User: The target is a THAP-type domain-containing protein from Neoptera, possibly just one domain of it, and the binder is an antibody Fv.

Target: MGGCTAVNCSNSRTKGFRLFRFPKDESRRKIWLQNCLRDQWVPTNSSELCEIHFEESQFEQHRQDGIKKLKPNAIPTLFNH

Starting design: VH: EVQLQESGPSLVKPSQTLSLTCSVTGDSKLVRFLSWIRKFPGNKLEYMGYITSSGQTYYHPSLKSRISITRDTSKNQHYLQLSSVTTEDTATYYCANWFLEYWGEGTLVTVSA VL: DIVLTQSPATLSVTPGDSVSLSCRASQSDGSLYHWYQQKSHESPRLLIKYDDILNSGIPSRFSGSGSGTDFTLSINSVETEDFGMYFCQQQRGGRRTFGGGTKLEIK

Computed backbone of the complex, before any changes:
């Protein structure tokens, strides 16, 4: 099971984190890629970022069922390098 | 829900070092990387550099020999030092998060003999 | 290095006019572009992020468009509070570059 691809992040599903695949849409994919700051790297179809890289406002507000779900156009902005 | 505030002297003499502090209050995780930006007379903006959450820095090449960005995580404070200033360094100085979404109010620094 | 050219340098309009402000990069490199408004004695305010996404709290009369090297901020039906400076800002990885600005002023 792959983990989070963010620099200096070792979070994974087995550690209890939600992970989200990079968008297939090229313009959204570009945003995630640029904000990750990974030098000379291109995401694969299986590349993912964990929940800690998103502000709370980027998640669906109806999370009472216990599932963290990103909004359709969510943008990651929280990184620790 | 996050506030940034610049502080420091408003007047600095040529050849001295300009030193500013940015204080972060509120939800500090929104400001994990901290940027410094300045606005010159004539409404030109210059991105000066940033410091990461681990303390790594990036500096604009034109400033690299004179600039230092540091931080004190225990105080939620970040610091800008710019050495060997001239009157051309007169500007309003801002701190902001790395994505330039949350800005301080800015502080005018005049370099004058 | 990338040079950002904003044009025109000054744009004089009457409230109610619709306008477009241009930001042109010297080369296409997959960068992302953002737009800021700055009024006298205020900090810059983010209007449009990531080429064309309207920032939260910004009136819908503002919009962004463009690709490659040419990017545009459009203001539909300018209001009196819209006069001031407008800056485009390029994001490329960790690099940030501002354009020279366009002054929007009353005719």
């Amino acid at each position: 099971m792959g983990g989070c691809t963010a620099v200096n992040c070792s979070n994974s599903r087995t550690k209890g984190f939600r992970l989200f695949r990079f968008p297939k849409d090229e313009s959204r994919r570009k945003i995630w890629l640029q904000n990750c700051l990974r030098d000379q790297w291109v995401p694969t179809n299986s590349s993912e970022l964990c929940e800690i890289h998103f502000e709370e406002s980027q998640f669906e507000q109806h999370r009472q069922d216990g599932i963290k779900k990103l909004k359709p156009n969510a943008i990651p902005t929280l990184f620790n390098h | 829900e996050v506030q940034l505030q610049e502080s420091g002297p408003s007047l600095v003499k040529p050849s001295q070092t300009l030193s500013l502090t940015c204080s972060v209050t509120g939800d500090s995780k929104l400001v994990r990387f901290l940027s410094w930006i300045r606005k010159f007379p004539g409404n030109k903006l210059e991105y000066m550099g940033y410091i990461t959450s681990s303390g790594q820095t990036y500096y604009h090449p034109s400033l690299k020999s004179r600039i230092s960005i540091t931080r004190d995580t225990s105080k939620n404070q970040h610091y800008l030092q710019l050495s060997s200033v001239t009157t051309e360094d007169t500007a309003t100085y801002y701190c902001a998060n790395w994505f330039l979404e949350y800005w301080g109010e800015g502080t005018l620094v005049t370099v004058s003999a | 290095d990338i040079v950002l050219t904003q044009s025109p340098a000054t744009l004089s309009v009457t409230p109610g006019d619709s306008v477009s402000l241009s930001c042109r990069a010297s080369q296409s490199d997959g960068s992302l572009y953002h737009w800021y408004q700055q009024k006298s004695h205020e900090s810059p305010r983010l209007l449009i992020k990531y080429d064309d996404i309207l920032n939260s709290g910004i009136p819908s009369r503002f919009s962004g468009s463009g690709s490659g090297t040419d990017f545009t901020l459009s203001i539909n039906s300018v209001e009196t509070e819209d006069f001031g400076m407008y800056f485009c800002q390029q994001q490329r990885g960790g690099r940030r570059t501002f354009g020279g600005g366009t002054k929007l002023e009353i005719k």

How does this design sit?

Advisor: All structures and binding outcomes here come from computational prediction, not measurement. Numbering runs sequentially along each chain; binder residues are marked heavy or light, and the rest are the target's.

The light chain meets a target helix at Lys30, Ile31, Gln34 and Asn35. Heavy CDR-H3 lies against Asn35, Leu37 and Thr77, while CDR-H1 and CDR-H2 meet the target's tail at Asn80 and His81. This design is our initial running best.

User: Should heavy S53G with light L32R and G94P be avoided? Heavy Ser53 hydrogen-bonds to Asn80 and His81, light Leu32 packs against Lys30, Ile31 and Gln34, and light Gly94 grazes Leu37.

Advisor: Yes, predicted binding drops sharply, and no reliable pose emerges. Arginine may bring unwelcome charge near Lys30, glycine removes a hydroxyl and proline constrains a loop, but their effects cannot be separated.

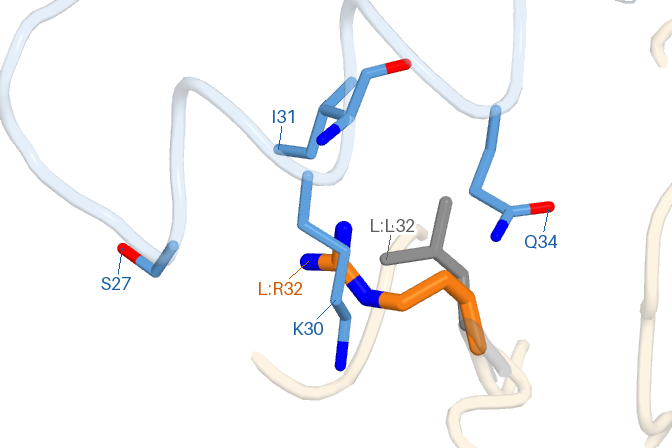
Light L32R, overlaid on the earlier pose near Ser27, Lys30, Ile31 and Gln34, with the old side chain gray, the new one orange and target residues blue. The close-ups each come from a single predicted structure, whose polar contacts are dashed; the discussion ignores those that don't recur across predictions.

User: Light Tyr50, in CDR-L2, rests on Ile31, Asn35 and Ile75 and hydrogen-bonds to Asn35. Does Y50R outperform the running best?

Advisor: No, it is predicted to underperform badly, with no dependable placement on the target. A flexible, charged side chain probably cannot replace a ring that covers hydrophobic surface while holding a hydrogen bond.

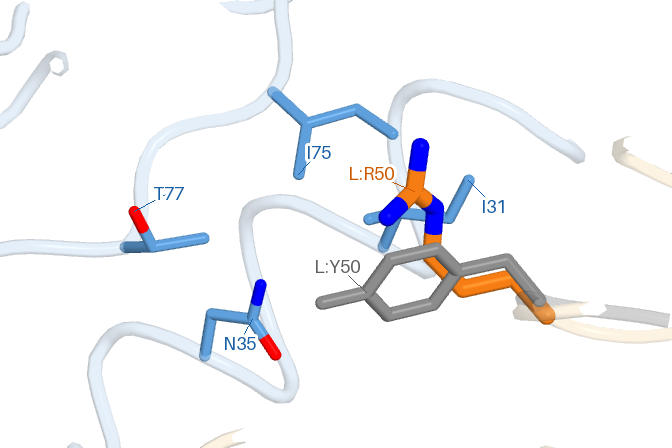
Light Y50R, overlaid on the earlier pose near Ile31, Asn35, Ile75 and Thr77.

User: Comment on heavy T52Q and S54T with light D51Y. Both heavy residues hydrogen-bond to the His81 backbone, and light Asp51 brushes Lys30.

Advisor: Together they strongly disfavour predicted binding, leaving the pose uncertain. Larger side chains may crowd CDR-H2's grip on the tail, though the light swap could also contribute.

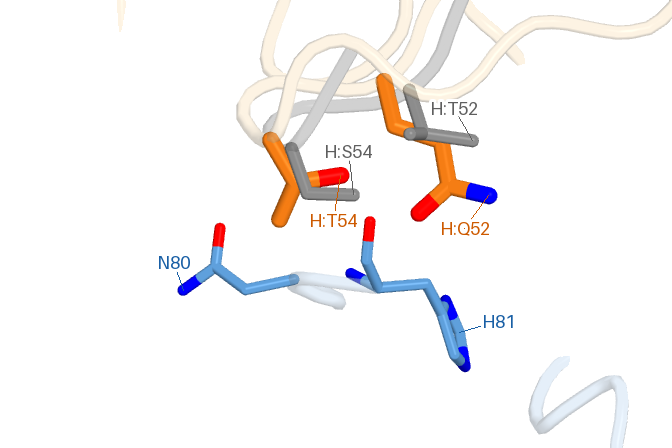
Heavy T52Q and S54T, overlaid on the earlier pose near Asn80 and His81.

User: Predict the consequence of heavy W98F, where the CDR-H3 tryptophan packs against Leu37.

Advisor: Engagement is predicted to strengthen, and this variant becomes the running best. Heavy Phe98 still meets Leu37, so the contacts alone don't explain the gain; perhaps a smaller hydrophobic side chain fits more easily.

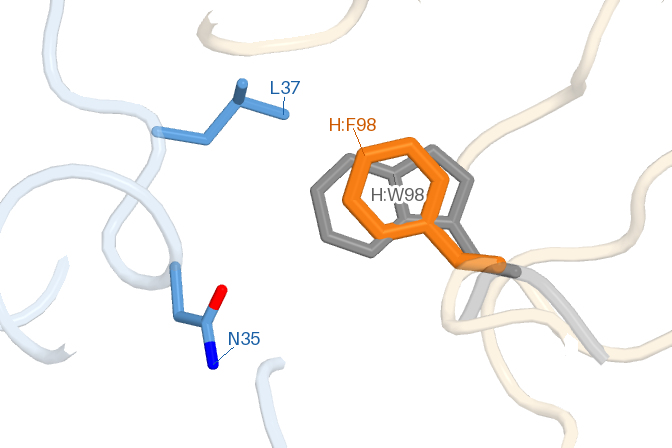
Heavy W98F beside Asn35 and Leu37.

User: Should heavy T52A be avoided? The threonine hydrogen-bonds to the His81 backbone.

Advisor: Yes, modelled binding drops. Alanine only skims His81, and the lost hydroxyl bond is the likely cost.

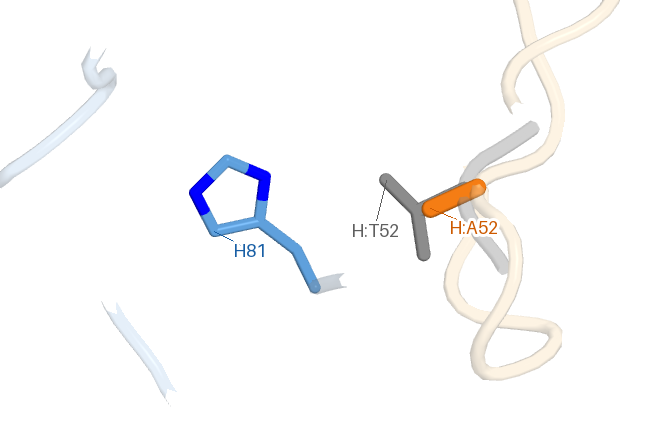
Heavy T52A beside His81.

User: Heavy Ser54 hydrogen-bonds to His81, heavy Phe98 touches Leu37, and heavy Tyr102 hydrogen-bonds to Glu55. Does combining S54A, F98G and Y102I beat the running best?

Advisor: No, it underperforms in the prediction. Heavy Ala54 only grazes the tail, the other new residues make no lasting contact, and heavy Leu30 leaves Glu55. These losses apparently outweigh a new salt bridge from light Asp51 to Lys30 and heavy Arg32's packing on Leu78.

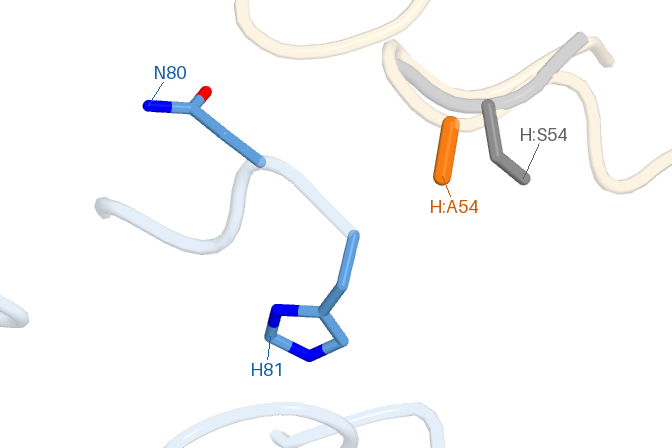
Heavy S54A beside Asn80 and His81.

User: Comment on whether light G94M favours binding. This CDR-L3 glycine hardly reaches Leu37.

Advisor: It is predicted to neither help nor harm, so the running best stands. Methionine packs against Leu37, while heavy Ser53 loses its packing with Asn80. Extra hydrophobic contact here seems insufficient by itself.

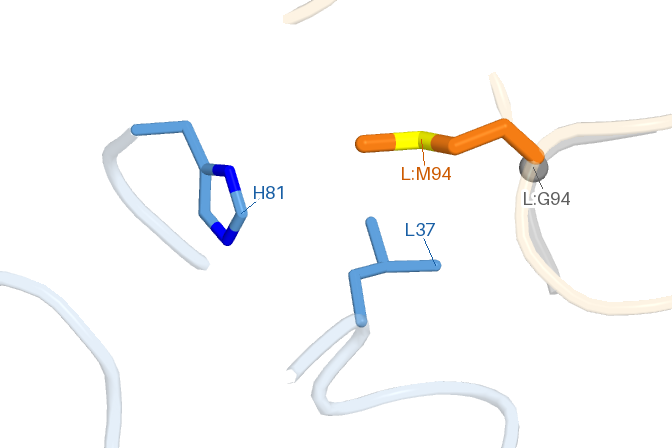
Light G94M beside Leu37 and His81.

User: Predict the consequence of heavy F33Y and F99L with light Y50F. Heavy Phe33 contacts Leu37, Phe79 and His81; heavy Phe99 contacts Asn35 and Thr77; light Tyr50 covers Ile31 and Ile75 and bonds to Asn35.

Advisor: Expect much weaker engagement, with no trustworthy pose. Each swap looks conservative, but together they alter central aromatics and remove a hydroxyl that bonds to Asn35. None can be blamed individually.

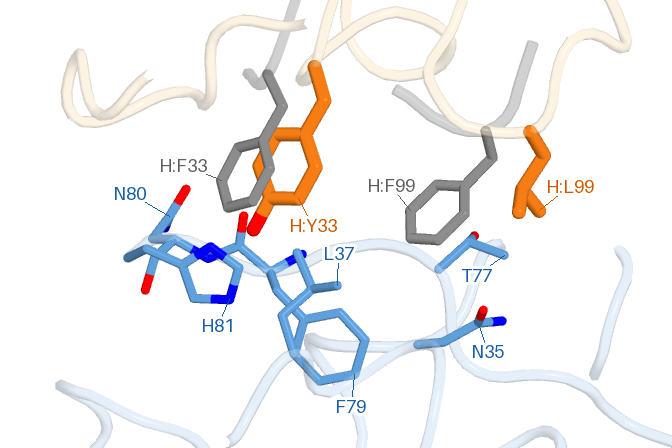
Heavy F33Y and F99L with Asn35, Leu37, Thr77, Phe79, Asn80 and His81.

User: Should heavy F33L and Y102D with light Y50D be avoided? The old rings respectively meet Leu37 and the tail, bond to Glu55, and lie across Ile31, Asn35 and Ile75.

Advisor: Yes, computed binding falls steeply and the pose is unresolved. Besides losing aromatic surface, the variant would put negative charge near Glu55 and against isoleucines, both plausible penalties.

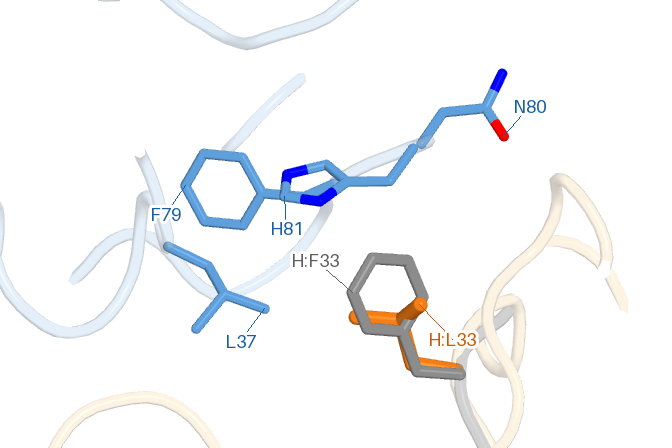
Heavy F33L, overlaid on the earlier pose near Leu37, Phe79, Asn80 and His81.

User: Does light D51Y alone outperform the running best? The aspartate just brushes Lys30.

Advisor: No, its predicted binding is weaker. Tyrosine packs against and hydrogen-bonds to Lys30, and light Gly30 gains a backbone bond to Gln34. However, light Ser31 loses its bond to Lys30 and light Tyr50 its packing on Asn35. The ring may disturb its neighbours, and a negative charge near the lysine is gone.

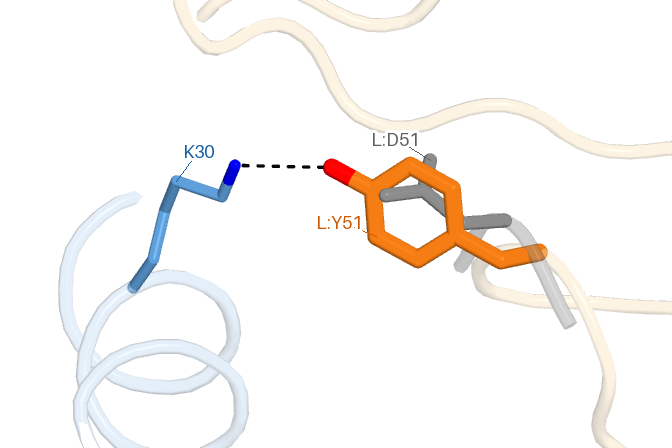
Light D51Y beside Lys30.

User: Comment on light G93Y, where the glycine's backbone hydrogen-bonds to Gln34.

Advisor: It favours predicted binding and becomes the running best. Tyrosine keeps that bond and packs against Leu33, Gln34 and Leu37, probably covering helix surface that glycine leaves bare. Light Gly30 also bonds to Gln34, although heavy Tyr102 loses its bond to Glu55.

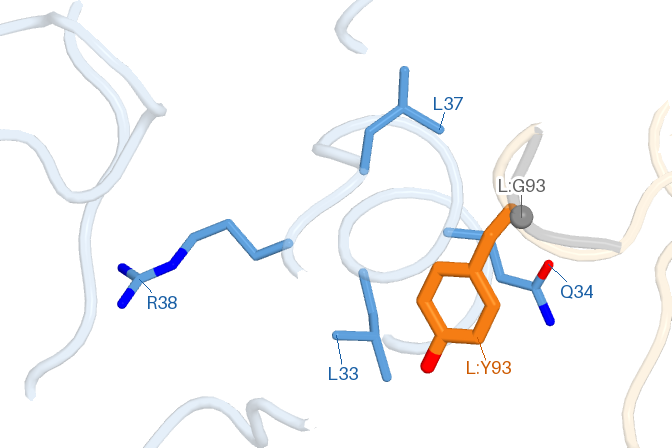
Light G93Y beside Leu33, Gln34, Leu37 and Arg38.

User: Predict the consequence of heavy F99L alone. The ring lies against Asn35 and Thr77.

Advisor: The prediction is weaker engagement. Leucine keeps Thr77 but loses Asn35, suggesting that spanning them takes the longer, flat ring. Light Tyr93's new contacts with Arg38 and Asp39 don't make up for it.

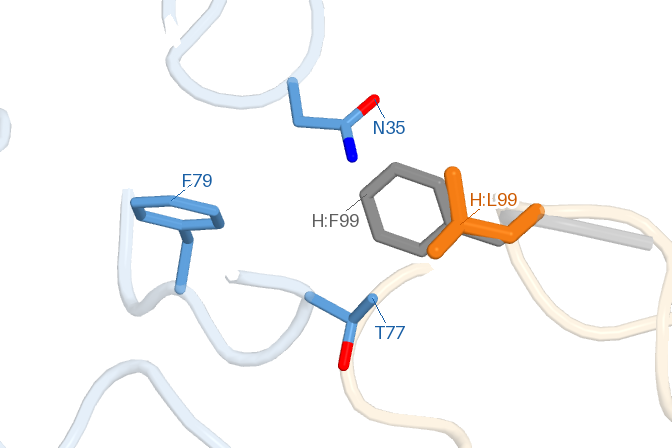
Heavy F99L beside Asn35, Thr77 and Phe79.

User: Should heavy S28I with light R92Y and G94R be avoided? Heavy Ser28 has no stable contact, light Arg92 grazes Gln34, and light Gly94 grazes Leu37.

Advisor: No, they boost predicted binding, and all carry forward into the running best. Light Arg94 packs against Leu37, hydrogen-bonds to its backbone and forms a salt bridge with Asp39. Heavy Ile28 and light Tyr92 add no evident contact, while heavy Tyr102 regains its bond to Glu55. Since methionine at light 94 is neutral, arginine's polar contacts are a plausible explanation, though not an isolated one.

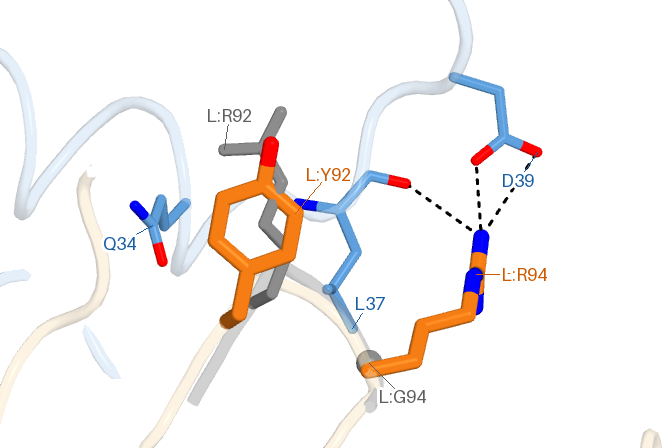
Light G94R and R92Y beside Gln34, Leu37 and Asp39.

User: Heavy Tyr50, in CDR-H2, only skims Leu37. Does heavy Y50L outperform the running best?

Advisor: No, it is modelled to underperform. Leucine makes no lasting contact, and packing is lost between heavy Phe33 and Asn80, heavy Thr52 and His81, and light Tyr93 and Leu33, though heavy Lys29 reaches Leu78. The tyrosine may brace the residues that do the binding.

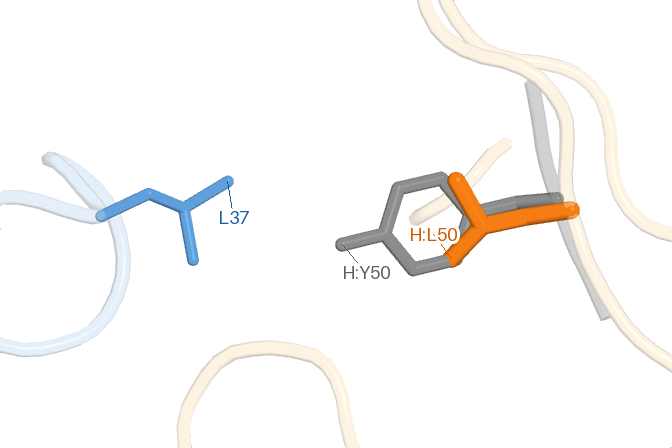
Heavy Y50L beside Leu37.

User: Comment on heavy F33Y, Y50D and S54N. Heavy Phe33 now meets Leu37, Asn80 and His81, heavy Tyr50 skims Leu37, and heavy Ser54 hydrogen-bonds to His81.

Advisor: They heavily disfavour predicted binding. Heavy Tyr33 gains a hydrogen bond to His81, but heavy Asn54 merely packs there, heavy Asp50 has no stable contact, and heavy Thr52 lets go of His81. Losing the bonds to the tail's backbone probably matters, whichever swap is responsible.

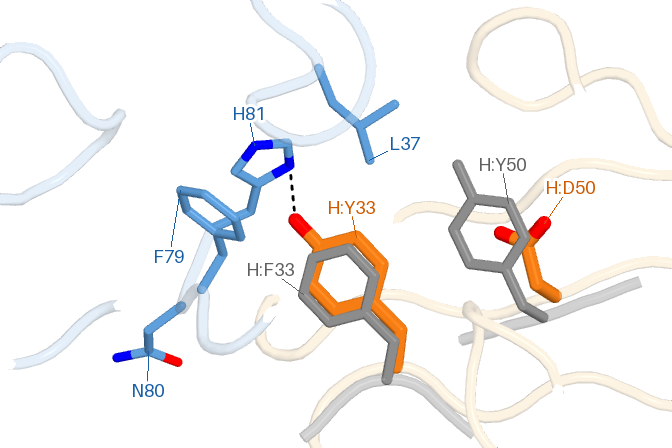
Heavy F33Y and Y50D beside Leu37, Phe79, Asn80 and His81.

User: Predict the consequence of heavy S53K and F98L with light L32F. Heavy Ser53 bonds to the His81 backbone, heavy Phe98 packs against Leu37, and light Leu32 meets Lys30, Ile31 and Gln34.

Advisor: Stronger engagement is expected, and the whole set joins the running best. Heavy Lys53 packs against Asn80 and bonds to His81 backbone to backbone. Light Phe32 covers the same helix residues as before, while heavy Leu98 hardly touches Leu37. Heavy Arg32 now lies along Leu78 and Phe79 and hydrogen-bonds to Asn80, although some packing on Asn80 and Asn35 is lost. A better-seated tail or broader helix coverage could explain the gain, but the credit cannot be divided.

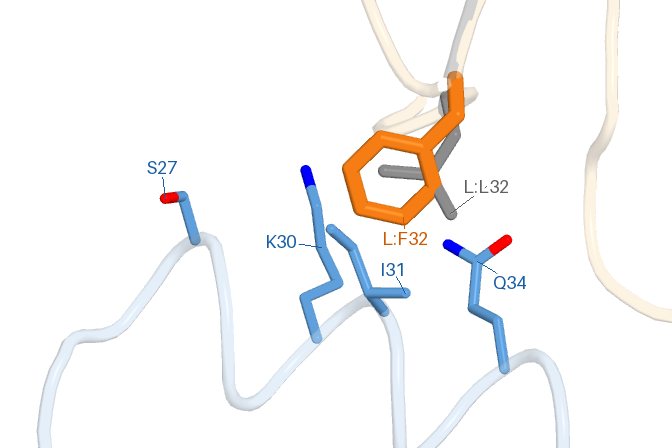
Light L32F beside Ser27, Lys30, Ile31 and Gln34.

User: Should heavy F99L be avoided in this background, where the ring touches Asn35, Thr77 and Phe79?

Advisor: Yes, predicted binding drops steeply, and the pose shifts. Leucine sits against Glu55 and Thr77, CDR-H1 moves toward Glu56 and Ser57, and heavy Arg32 loses Phe79 and its bond to Asn80. The ring seems to hold the binder in register, perhaps more so with a smaller neighbour at heavy 98.

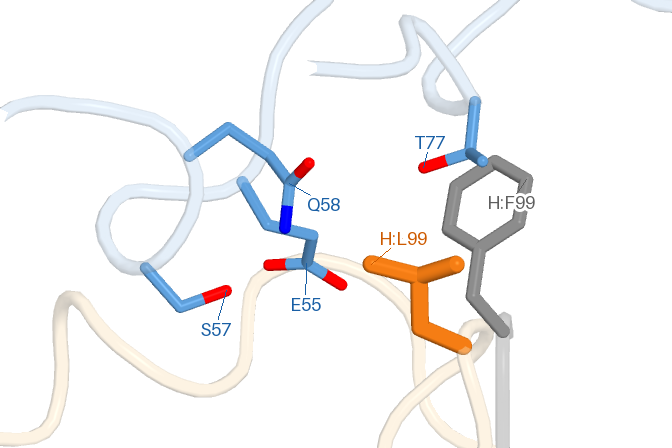
Heavy F99L, with the old binder overlaid on the new pose, near Glu55, Ser57, Gln58 and Thr77.

User: Heavy Gln56 just brushes His81. Does Q56L outperform the running best?

Advisor: No, predicted performance is on par, and the swap is not kept. Leucine makes no lasting contact, so this position probably lies outside the working interface.

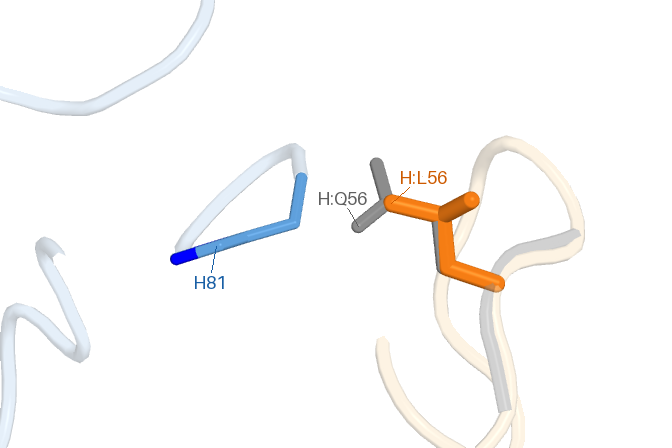
Heavy Q56L beside His81.

User: Which design is best overall, and what does this target want?

Advisor: The best carries heavy S28I, S53K and W98L (by way of phenylalanine), with light L32F, R92Y, G93Y and G94R. It is predicted to bind far better than the start, with a confidently modelled interface.

Final design: VH: EVQLQESGPSLVKPSQTLSLTCSVTGDIKLVRFLSWIRKFPGNKLEYMGYITKSGQTYYHPSLKSRISITRDTSKNQHYLQLSSVTTEDTATYYCANLFLEYWGEGTLVTVSA VL: DIVLTQSPATLSVTPGDSVSLSCRASQSDGSFYHWYQQKSHESPRLLIKYDDILNSGIPSRFSGSGSGTDFTLSINSVETEDFGMYFCQQQYYRRRTFGGGTKLEIK

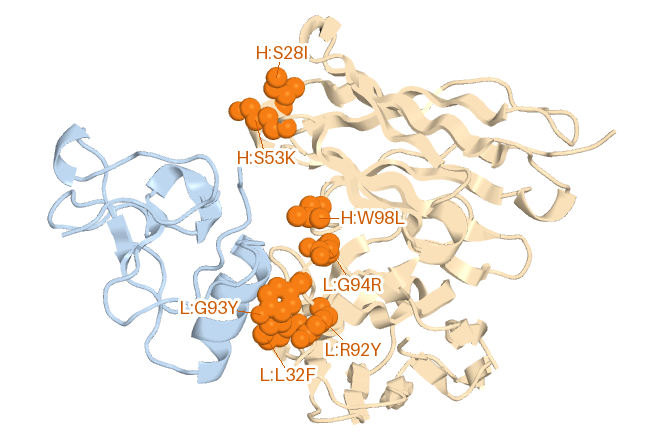
The whole final complex, with the target pale blue, the binder pale orange and side chains that differ from the start as orange spheres.

The predictions favor aromatic coverage of the target helix. Light Tyr50 covers Ile31 and Ile75 and, like light Gln91, hydrogen-bonds to Asn35. Light Tyr93 lies against Gln34, and heavy Phe99 spans Asn35, Thr77 and Phe79. Light Phe32 on the helix and light Arg94 opposite Asp39 also fit, though each arrives with other swaps.

At the tail, they favor small hydroxyl side chains at heavy 52 and 54 for bonding to the His81 backbone, with heavy Phe33, Arg32 and Lys53 packed around the final residues. Heavy Tyr102 supplies a hydrogen bond to Glu55, and heavy 98 does well with a hydrophobic side chain smaller than tryptophan.

They argue against charge at light 50, tyrosine at light 51, and leucine at heavy 99 or heavy 50. Above all, avoid giving up the aromatic packing around Asn35 or the hydrogen bonds to the His81 backbone.